# A nanobody against the transcriptional regulator TrmB

The nanobody covered a patch of TrmB where a loop bearing a tyrosine and charged residues lay beside strands with hydrophobic side chains. The structures and binding outcomes described here were all computed, and none was measured.

Target sequence (possibly a single domain): MIDFACKEFEIDAVVKCSLNLTRADLQILKYFIENDEKYHTAENISTSLNFDLSTAQKTVKKLHEKQILIRLQSNLDGGGYVFVYKVKSKKEIKDIIMSTVQSWIRRLENELEIWADDK

Starting nanobody: QVQLAETGGGLVQPGGARTLSCAASESILSFIAVGWYRQAPGKPRELVAEINSGGKTSYGDSLKGRFTISRDNAANTVNLQMNNLAPEDTALYYCNAQRLVYDELESYWGQGTQVTVSS

Computed backbone of the complex, before any changes:
Amino acid sequence: MIDFACKEFEIDAVVKCSLNLTRADLQILKYFIENDEKYHTAENISTSLNFDLSTAQKTVKKLHEKQILIRLQSNLDGGGYVFVYKVKSKKEIKDIIMSTVQSWIRRLENELEIWADDK
Amino acid sequence: QVQLAETGGGLVQPGGARTLSCAASESILSFIAVGWYRQAPGKPRELVAEINSGGKTSYGDSLKGRFTISRDNAANTVNLQMNNLAPEDTALYYCNAQRLVYDELESYWGQGTQVTVSS
């Protein structure tokens, strides 16, 4: 199953496949990991990696929803606010990936048992 | 220039407790996050604990439950309570603070305070 979904067993391919990331999502995640002591805005990401702001915004929202990024609100001078994001540790990301794959395996086992027992 | 000063380091016996304090030259509420990192000899620097402007806390993977970060607004400090210390907690402990300045996230570091856990 994983061989068909993740053709290469290298770390980038595994992370991309397991978290259902686009190429842009993966590139942005790698930037976060390489700069893991800092918070970033979507605008910082857009500028640093030369993506449209809307692409960066969609990716940071997606990674936050997958619990890969911490999100905070930062108040702006003169009012308003912006979200800032920081990546969780590689150990935390590993645990999320492993939990996802294990859940998928348990669901696969259940479906195959049902299918095997069906008349 | 933002200055961070760490205090509270020193020698402690295994099983002991210690509180580190980080004082900032500006209000700690002006930062989006203030936290503690540590670096043992020959190891990369790692997150110990962080408290954000909203009071939410985050902890390093293996440090939860033994360490507690808190903010003292009256003293303008961010404190790290360390309990049940072990030799593997021996490290140089750094205060870190981050703030959005215009469109850039700025990161400020203290000089560090040594904590040594010895039998």

Numbering was sequential along each chain, without an antibody scheme. Initially, the target's Y39 was surrounded by binder residues I32, A33, E50, Q98 and L105, while the binder's R45 and E50 formed salt bridges with the target's E37 and K86, respectively. Each variant carried substitutions in the binder and was compared with the working design, the best so far.

## 1. E50L and D103K

E50L in CDR2 with D103K in CDR3 was strongly disfavored by the calculation, which found no reliable pose. E50 had hydrogen-bonded to the target's Y39 and paired with K86, neither of which a leucine side chain can do. D103 had only grazed the target's N44.

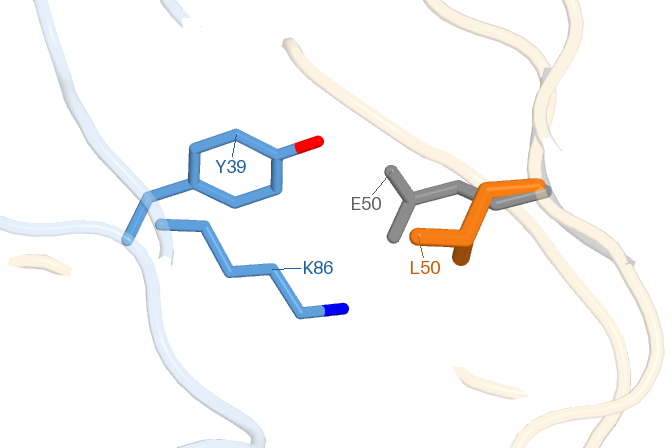
E50L overlaid on the earlier pose near Y39 and K86, with the old side chain gray, the new one orange and target residues blue. Only one of the repeated predictions is pictured each time, with dashes for its possible hydrogen bonds; the text goes by what most predictions agree on, which may be fewer bonds.

## 2. E50L and S53N

Pairing E50L with S53N, also in CDR2, again lowered predicted affinity sharply. Placement became uncertain. Since S53 had scarcely reached the target's Q73, the shared loss of glutamate was the likelier cause, although E50L was never tested alone.

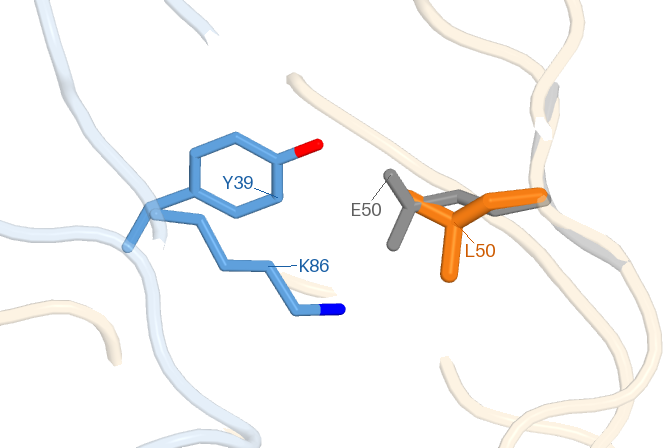
E50L superimposed on the earlier pose beside the target's Y39 and K86.

## 3. G54N and Y102G

G54N in CDR2 with Y102G in CDR3 outperformed the starting design in silico. N54 just reached the target's L72, and position 102 made no lasting contact before or after, so the contacts hardly explained the gain. Both substitutions entered the working design.

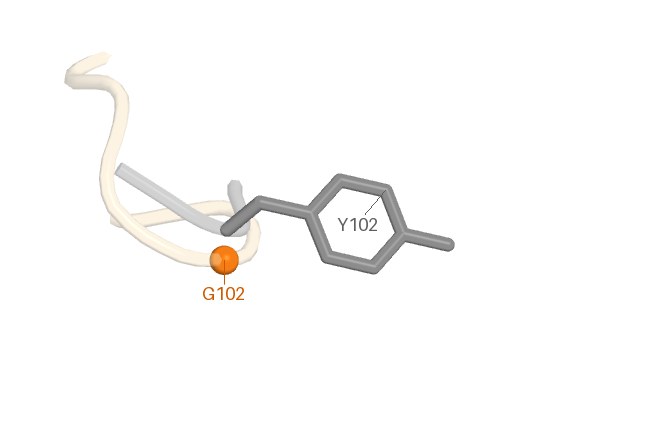
Y102G, with no target residue near enough to be drawn.

## 4. I32H and S53L

The predicted effect of I32H in CDR1 with S53L in CDR2 was strongly negative. No dependable pose emerged. I32 had rested against the target's Y39 and V84, a hydrophobic setting that may have suited polar histidine poorly; S53 had been peripheral.

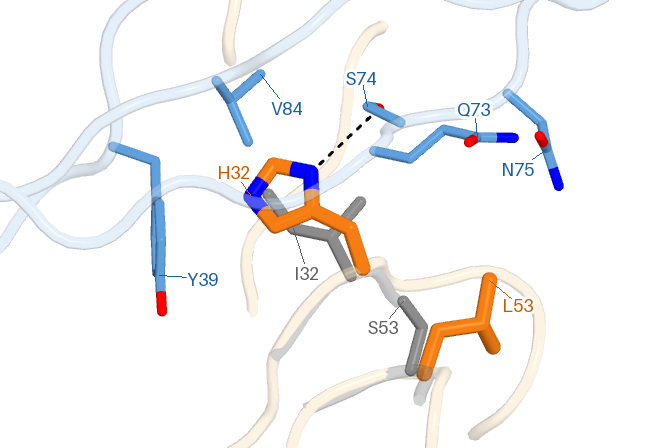
I32H and S53L with the target's Y39, Q73, S74 and V84.

## 5. N52L and L105P

N52L in CDR2 with L105P in CDR3 was predicted to strengthen binding. L52 kept the contact with the target's L72 and added Y39, while P105 kept Y39 and added N44. The binder's N54 also settled against L72, and its L100 against V84. Fuller nonpolar packing plausibly helped, and both substitutions were carried forward.

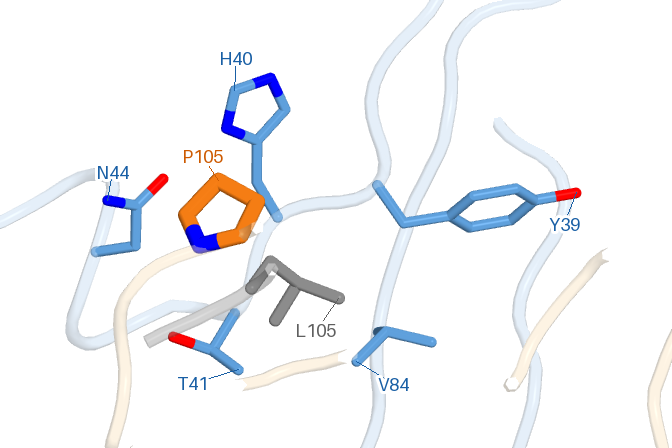
L105P beside the target's Y39, H40, T41 and N44.

## 6. I32L and L52N

With I32L in CDR1 and the reversion L52N, predicted affinity was lower. L32 kept the target's V84 but exchanged Y39 and L72 for S74. N52 held L72 but lost Y39, and the binder's N54 left L72. New packing between the binder's Q98 and Y39 apparently did not compensate.

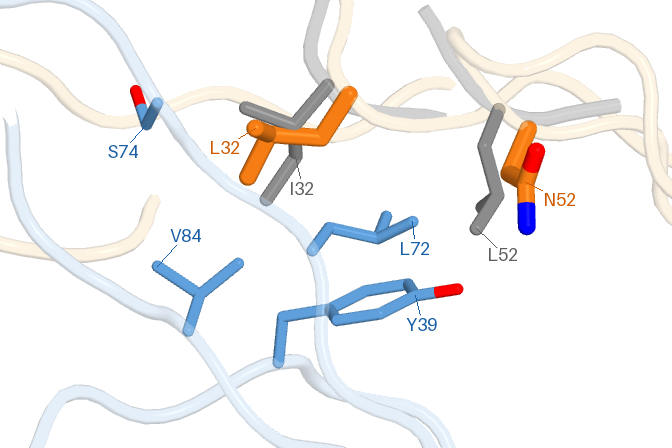
I32L and L52N near the target's Y39, L72, S74 and V84.

## 7. L52Y and N54K

The CDR2 pair L52Y and N54K underperformed by a wide margin in silico. Y52 kept the target's L72 and hydrogen-bonded to Y39 instead of packing on it, while K54 left L72 and merely brushed Q73. The pose shifted and the binder's A33 lost Y39, suggesting that the larger side chains fitted poorly.

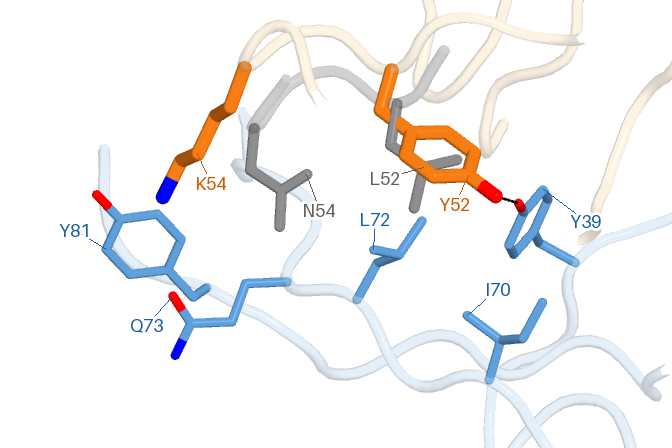
L52Y and N54K with the target's Y39, L72 and Q73.

## 8. I32W and Q98D

I32W in CDR1 with Q98D in CDR3 was predicted to weaken binding greatly. The complex could not be modelled with confidence. Q98 had hydrogen-bonded to the target backbone at E37 and Y39; aspartate is shorter and cannot donate such bonds. Tryptophan may also have crowded isoleucine's place against Y39, L72 and V84.

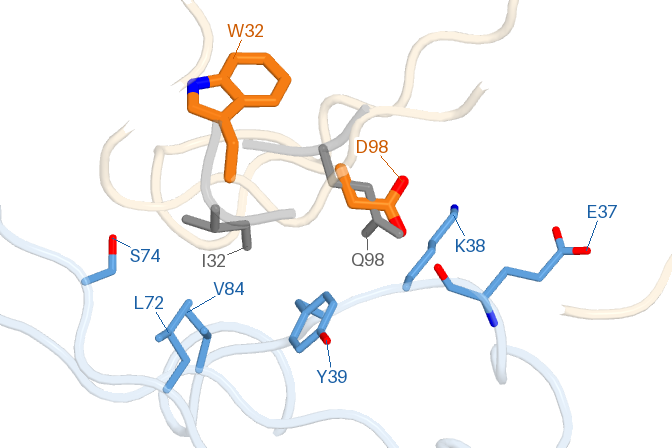
Q98D and I32W overlaid on the earlier pose near the target's E37, K38, Y39 and V84.

## 9. L52V and P105W

Predicted affinity was much lower with L52V in CDR2 and P105W in CDR3. The shorter V52 reached the target's L72 but not Y39, and W105 kept Y39 while trading N44 for V84. The binder's I32 and L100 left Y39 and V84, respectively, and met S74, while N54 lost L72. The bulky indole may have displaced its neighbors.

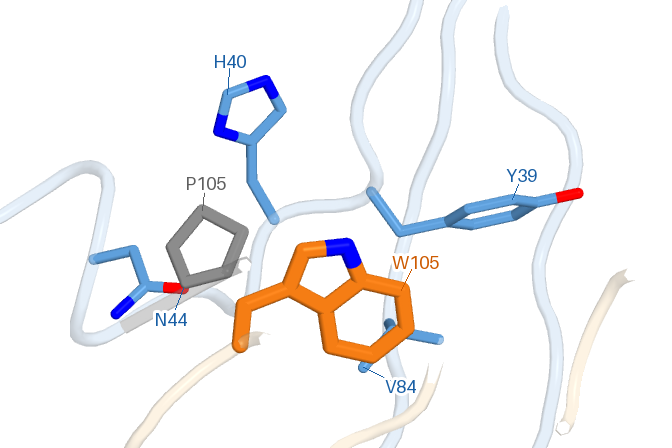
P105W among the target's Y39, H40, N44 and V84.

## 10. L52F and S58W

The calculation disfavored L52F with S58W, both in CDR2. Whereas S58 had skimmed the target's I70, W58 lay against I70, K86 and K88. However, F52 kept only L72, and the binder's N54 lost that residue. The added surface at position 58 apparently did not make up for the changes nearby.

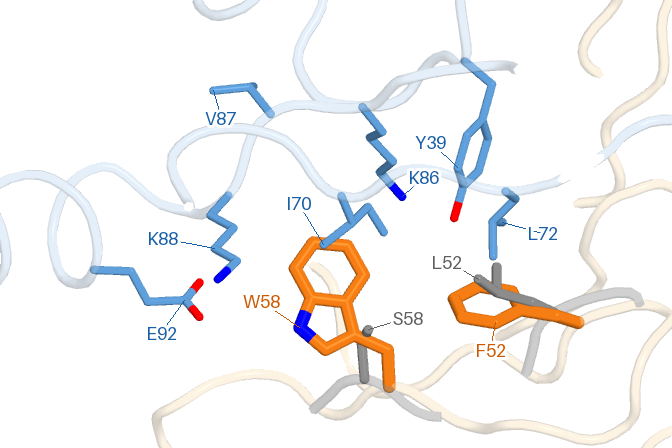
L52F and S58W with the target's Y39, I70, L72, K86 and K88.

## 11. S53A and P105Y

S53A in CDR2 with P105Y in CDR3 had a large negative predicted effect. No convincing pose remained. S53 had only grazed the target's L72, so the likelier problem was a large ring where proline had fitted against Y39 and N44.

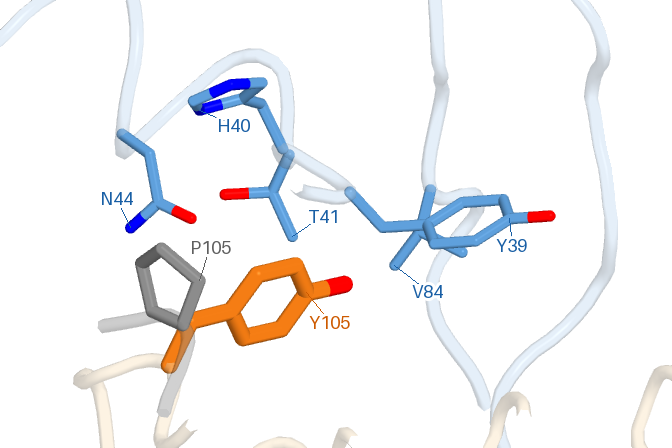
P105Y near the target's Y39, H40, T41 and N44.

## 12. E50W and Q98H

E50W in CDR2 with Q98H in CDR3 underperformed severely in silico. The binder lacked a reliable placement. Tryptophan could not preserve the salt bridge to the target's K86, and histidine probably could not reproduce glutamine's hydrogen bonds to the loop backbone.

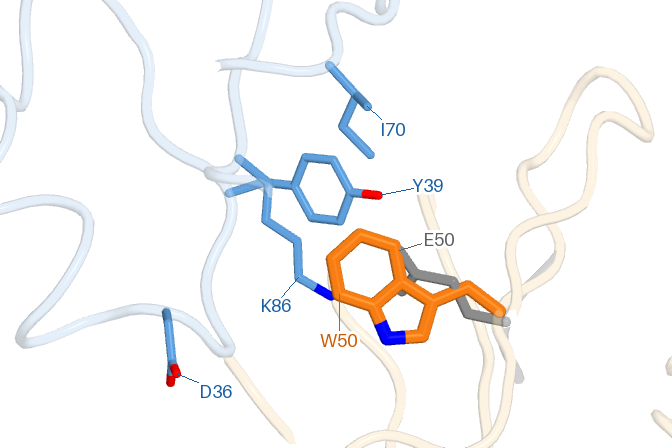
E50W superimposed on the earlier pose near the target's Y39, I70 and K86.

## 13. I32P and D103N

I32P in CDR1 with D103N in CDR3 was predicted to weaken binding substantially. N103 hydrogen-bonded to the target's E43, which aspartate had simply lain against. Yet P32 kept only L72, losing Y39 and V84, while the binder's L52 left Y39 and N54 left L72. The lost packing seemed to outweigh the new bond.

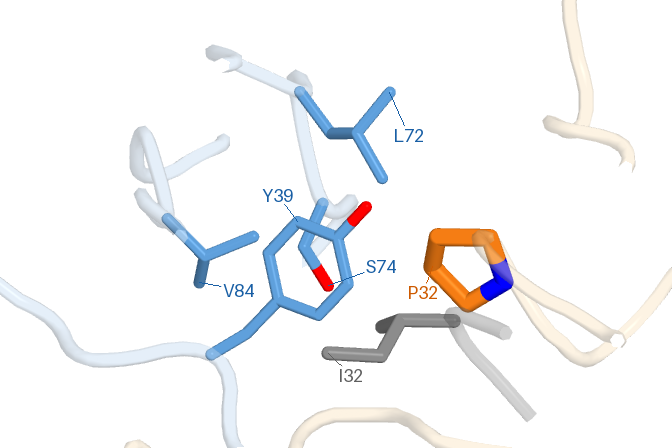
I32P with the target's Y39, L72, S74 and V84.

## 14. A33M and Q98K

A33M in CDR1 with Q98K in CDR3 was heavily disfavored by the calculation. The pose was unresolved. Methionine may have been too large for alanine's place against the target's Y39, while lysine removed the hydrogen-bonding amide and put positive charge where Q98 had touched K38.

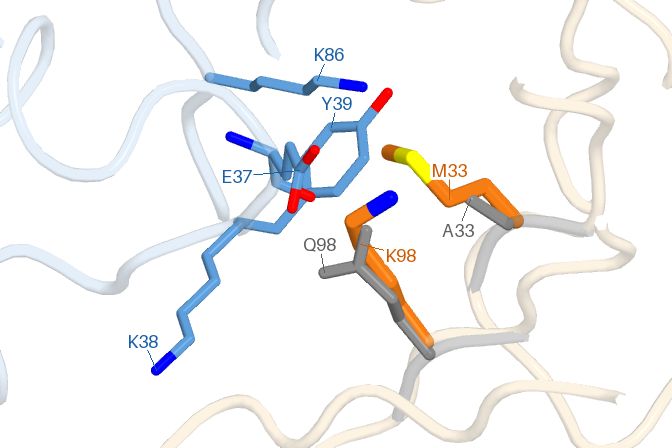
Q98K and A33M overlaid on the earlier pose near the target's E37, K38, Y39 and K86.

## 15. L52M and N54F

For L52M and N54F in CDR2, the predicted effect was negative. M52 retained the target's L72 but not Y39, and F54 made no persistent contact where asparagine had met L72. Hydrophobicity alone did not appear to secure packing.

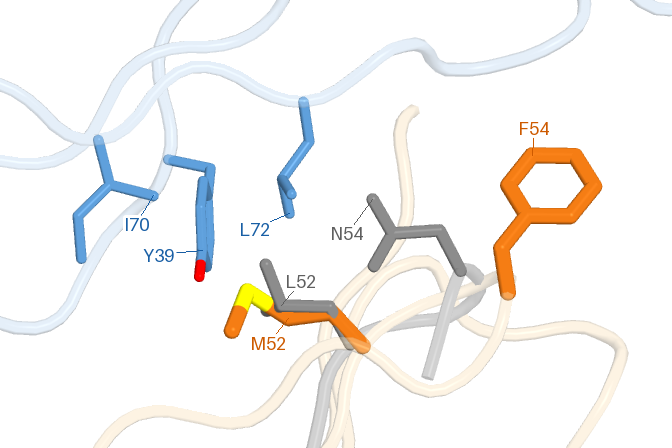
L52M and N54F beside the target's Y39, I70 and L72.

## 16. L52R and E104K

L52R in CDR2 with E104K in CDR3 gave far lower predicted affinity. No trustworthy pose was found. E104 had scarcely met the target's N44, so the more probable cause was a long, charged arginine at leucine's site against Y39 and L72.

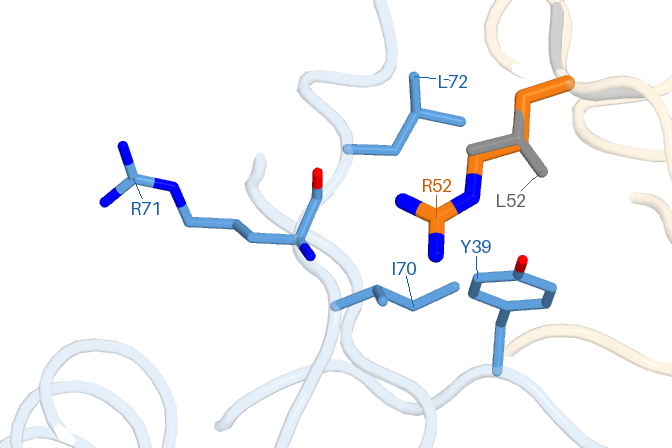
L52R superimposed on the earlier pose near the target's Y39, I70, R71 and L72.

## 17. F31M and S58I

F31M in CDR1 with S58I in CDR2 was favored by the calculation. Position 31 had no stable contact either way, but I58 packed against the target's I70, which serine had only skimmed. The binder's P105 exchanged N44 for H40 and T41, while L52 lost Y39 and L100 lost V84. The hydrophobic pairing with I70 plausibly contributed, and both substitutions joined the working design.

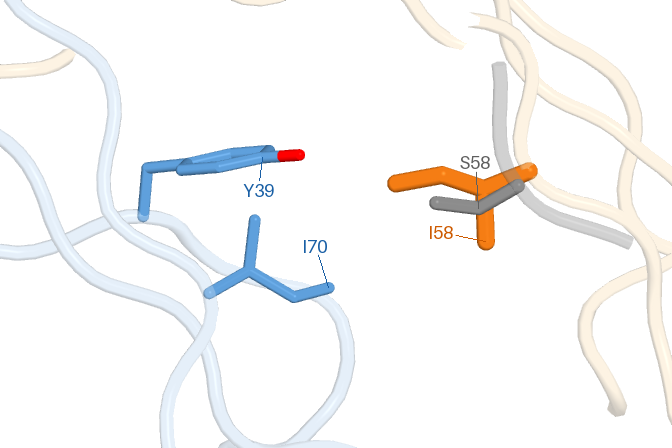
S58I with the target's Y39 and I70.

## 18. I28V and S53Q

I28V in CDR1 with S53Q in CDR2 left predicted affinity essentially unchanged. Position 28 stayed out of regular contact. Q53 hydrogen-bonded to the target's S74, where serine had only brushed L72, and the binder's I32 gained L72. These contacts brought no evident advantage, and the working design was retained.

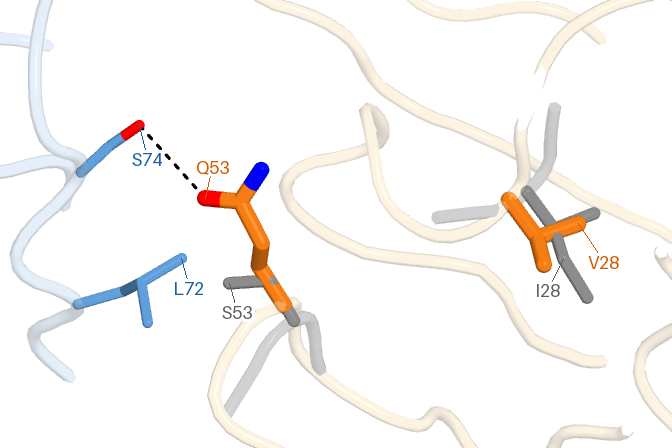
S53Q and I28V with the target's L72 and S74.

## The final design and what the predictions favored

Variant 17 was the best overall, carrying F31M, N52L, G54N, S58I, Y102G and L105P. It had a confidently modelled interface and far outperformed the starting nanobody in silico.

Final nanobody: QVQLAETGGGLVQPGGARTLSCAASESILSMIAVGWYRQAPGKPRELVAEILSNGKTIYGDSLKGRFTISRDNAANTVNLQMNNLAPEDTALYYCNAQRLVGDEPESYWGQGTQVTVSS

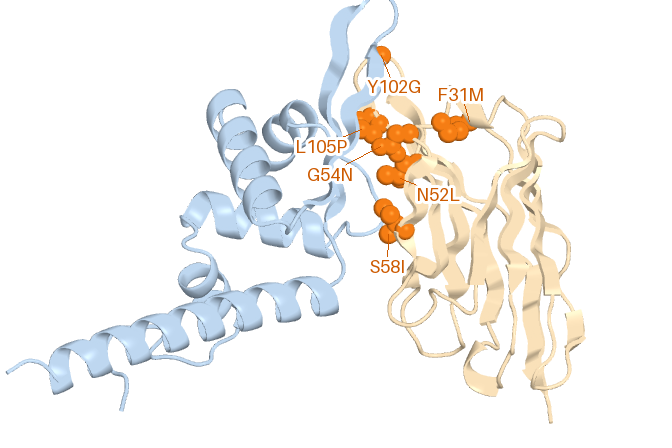
The final complex, with the target pale blue, the binder pale orange and side chains that differ from the start as orange spheres.

Because substitutions came in pairs, preferences at single positions remained inferences. The predictions favored compact nonpolar side chains around the target's Y39, supplied by the binder's I32, A33 and P105. Along the strands, they favored leucine at binder position 52 and asparagine at 54 against L72, and isoleucine at 58 against I70.

The favored designs also kept their polar anchors: the binder's E50 for the target's Y39 and K86, and Q98's amide for the loop backbone. The framework contributed throughout, with the binder's Y37, R45 and W109 meeting E37, and D61 hydrogen-bonding to S89.

The predictions argued against replacing E50 or Q98, introducing large rings at binder positions 32, 52 or 105, or placing a charge at 52. An extra hydrogen bond was not enough to improve a design; the calculation favored close packing on Y39 and the neighboring strands, with the polar anchors intact.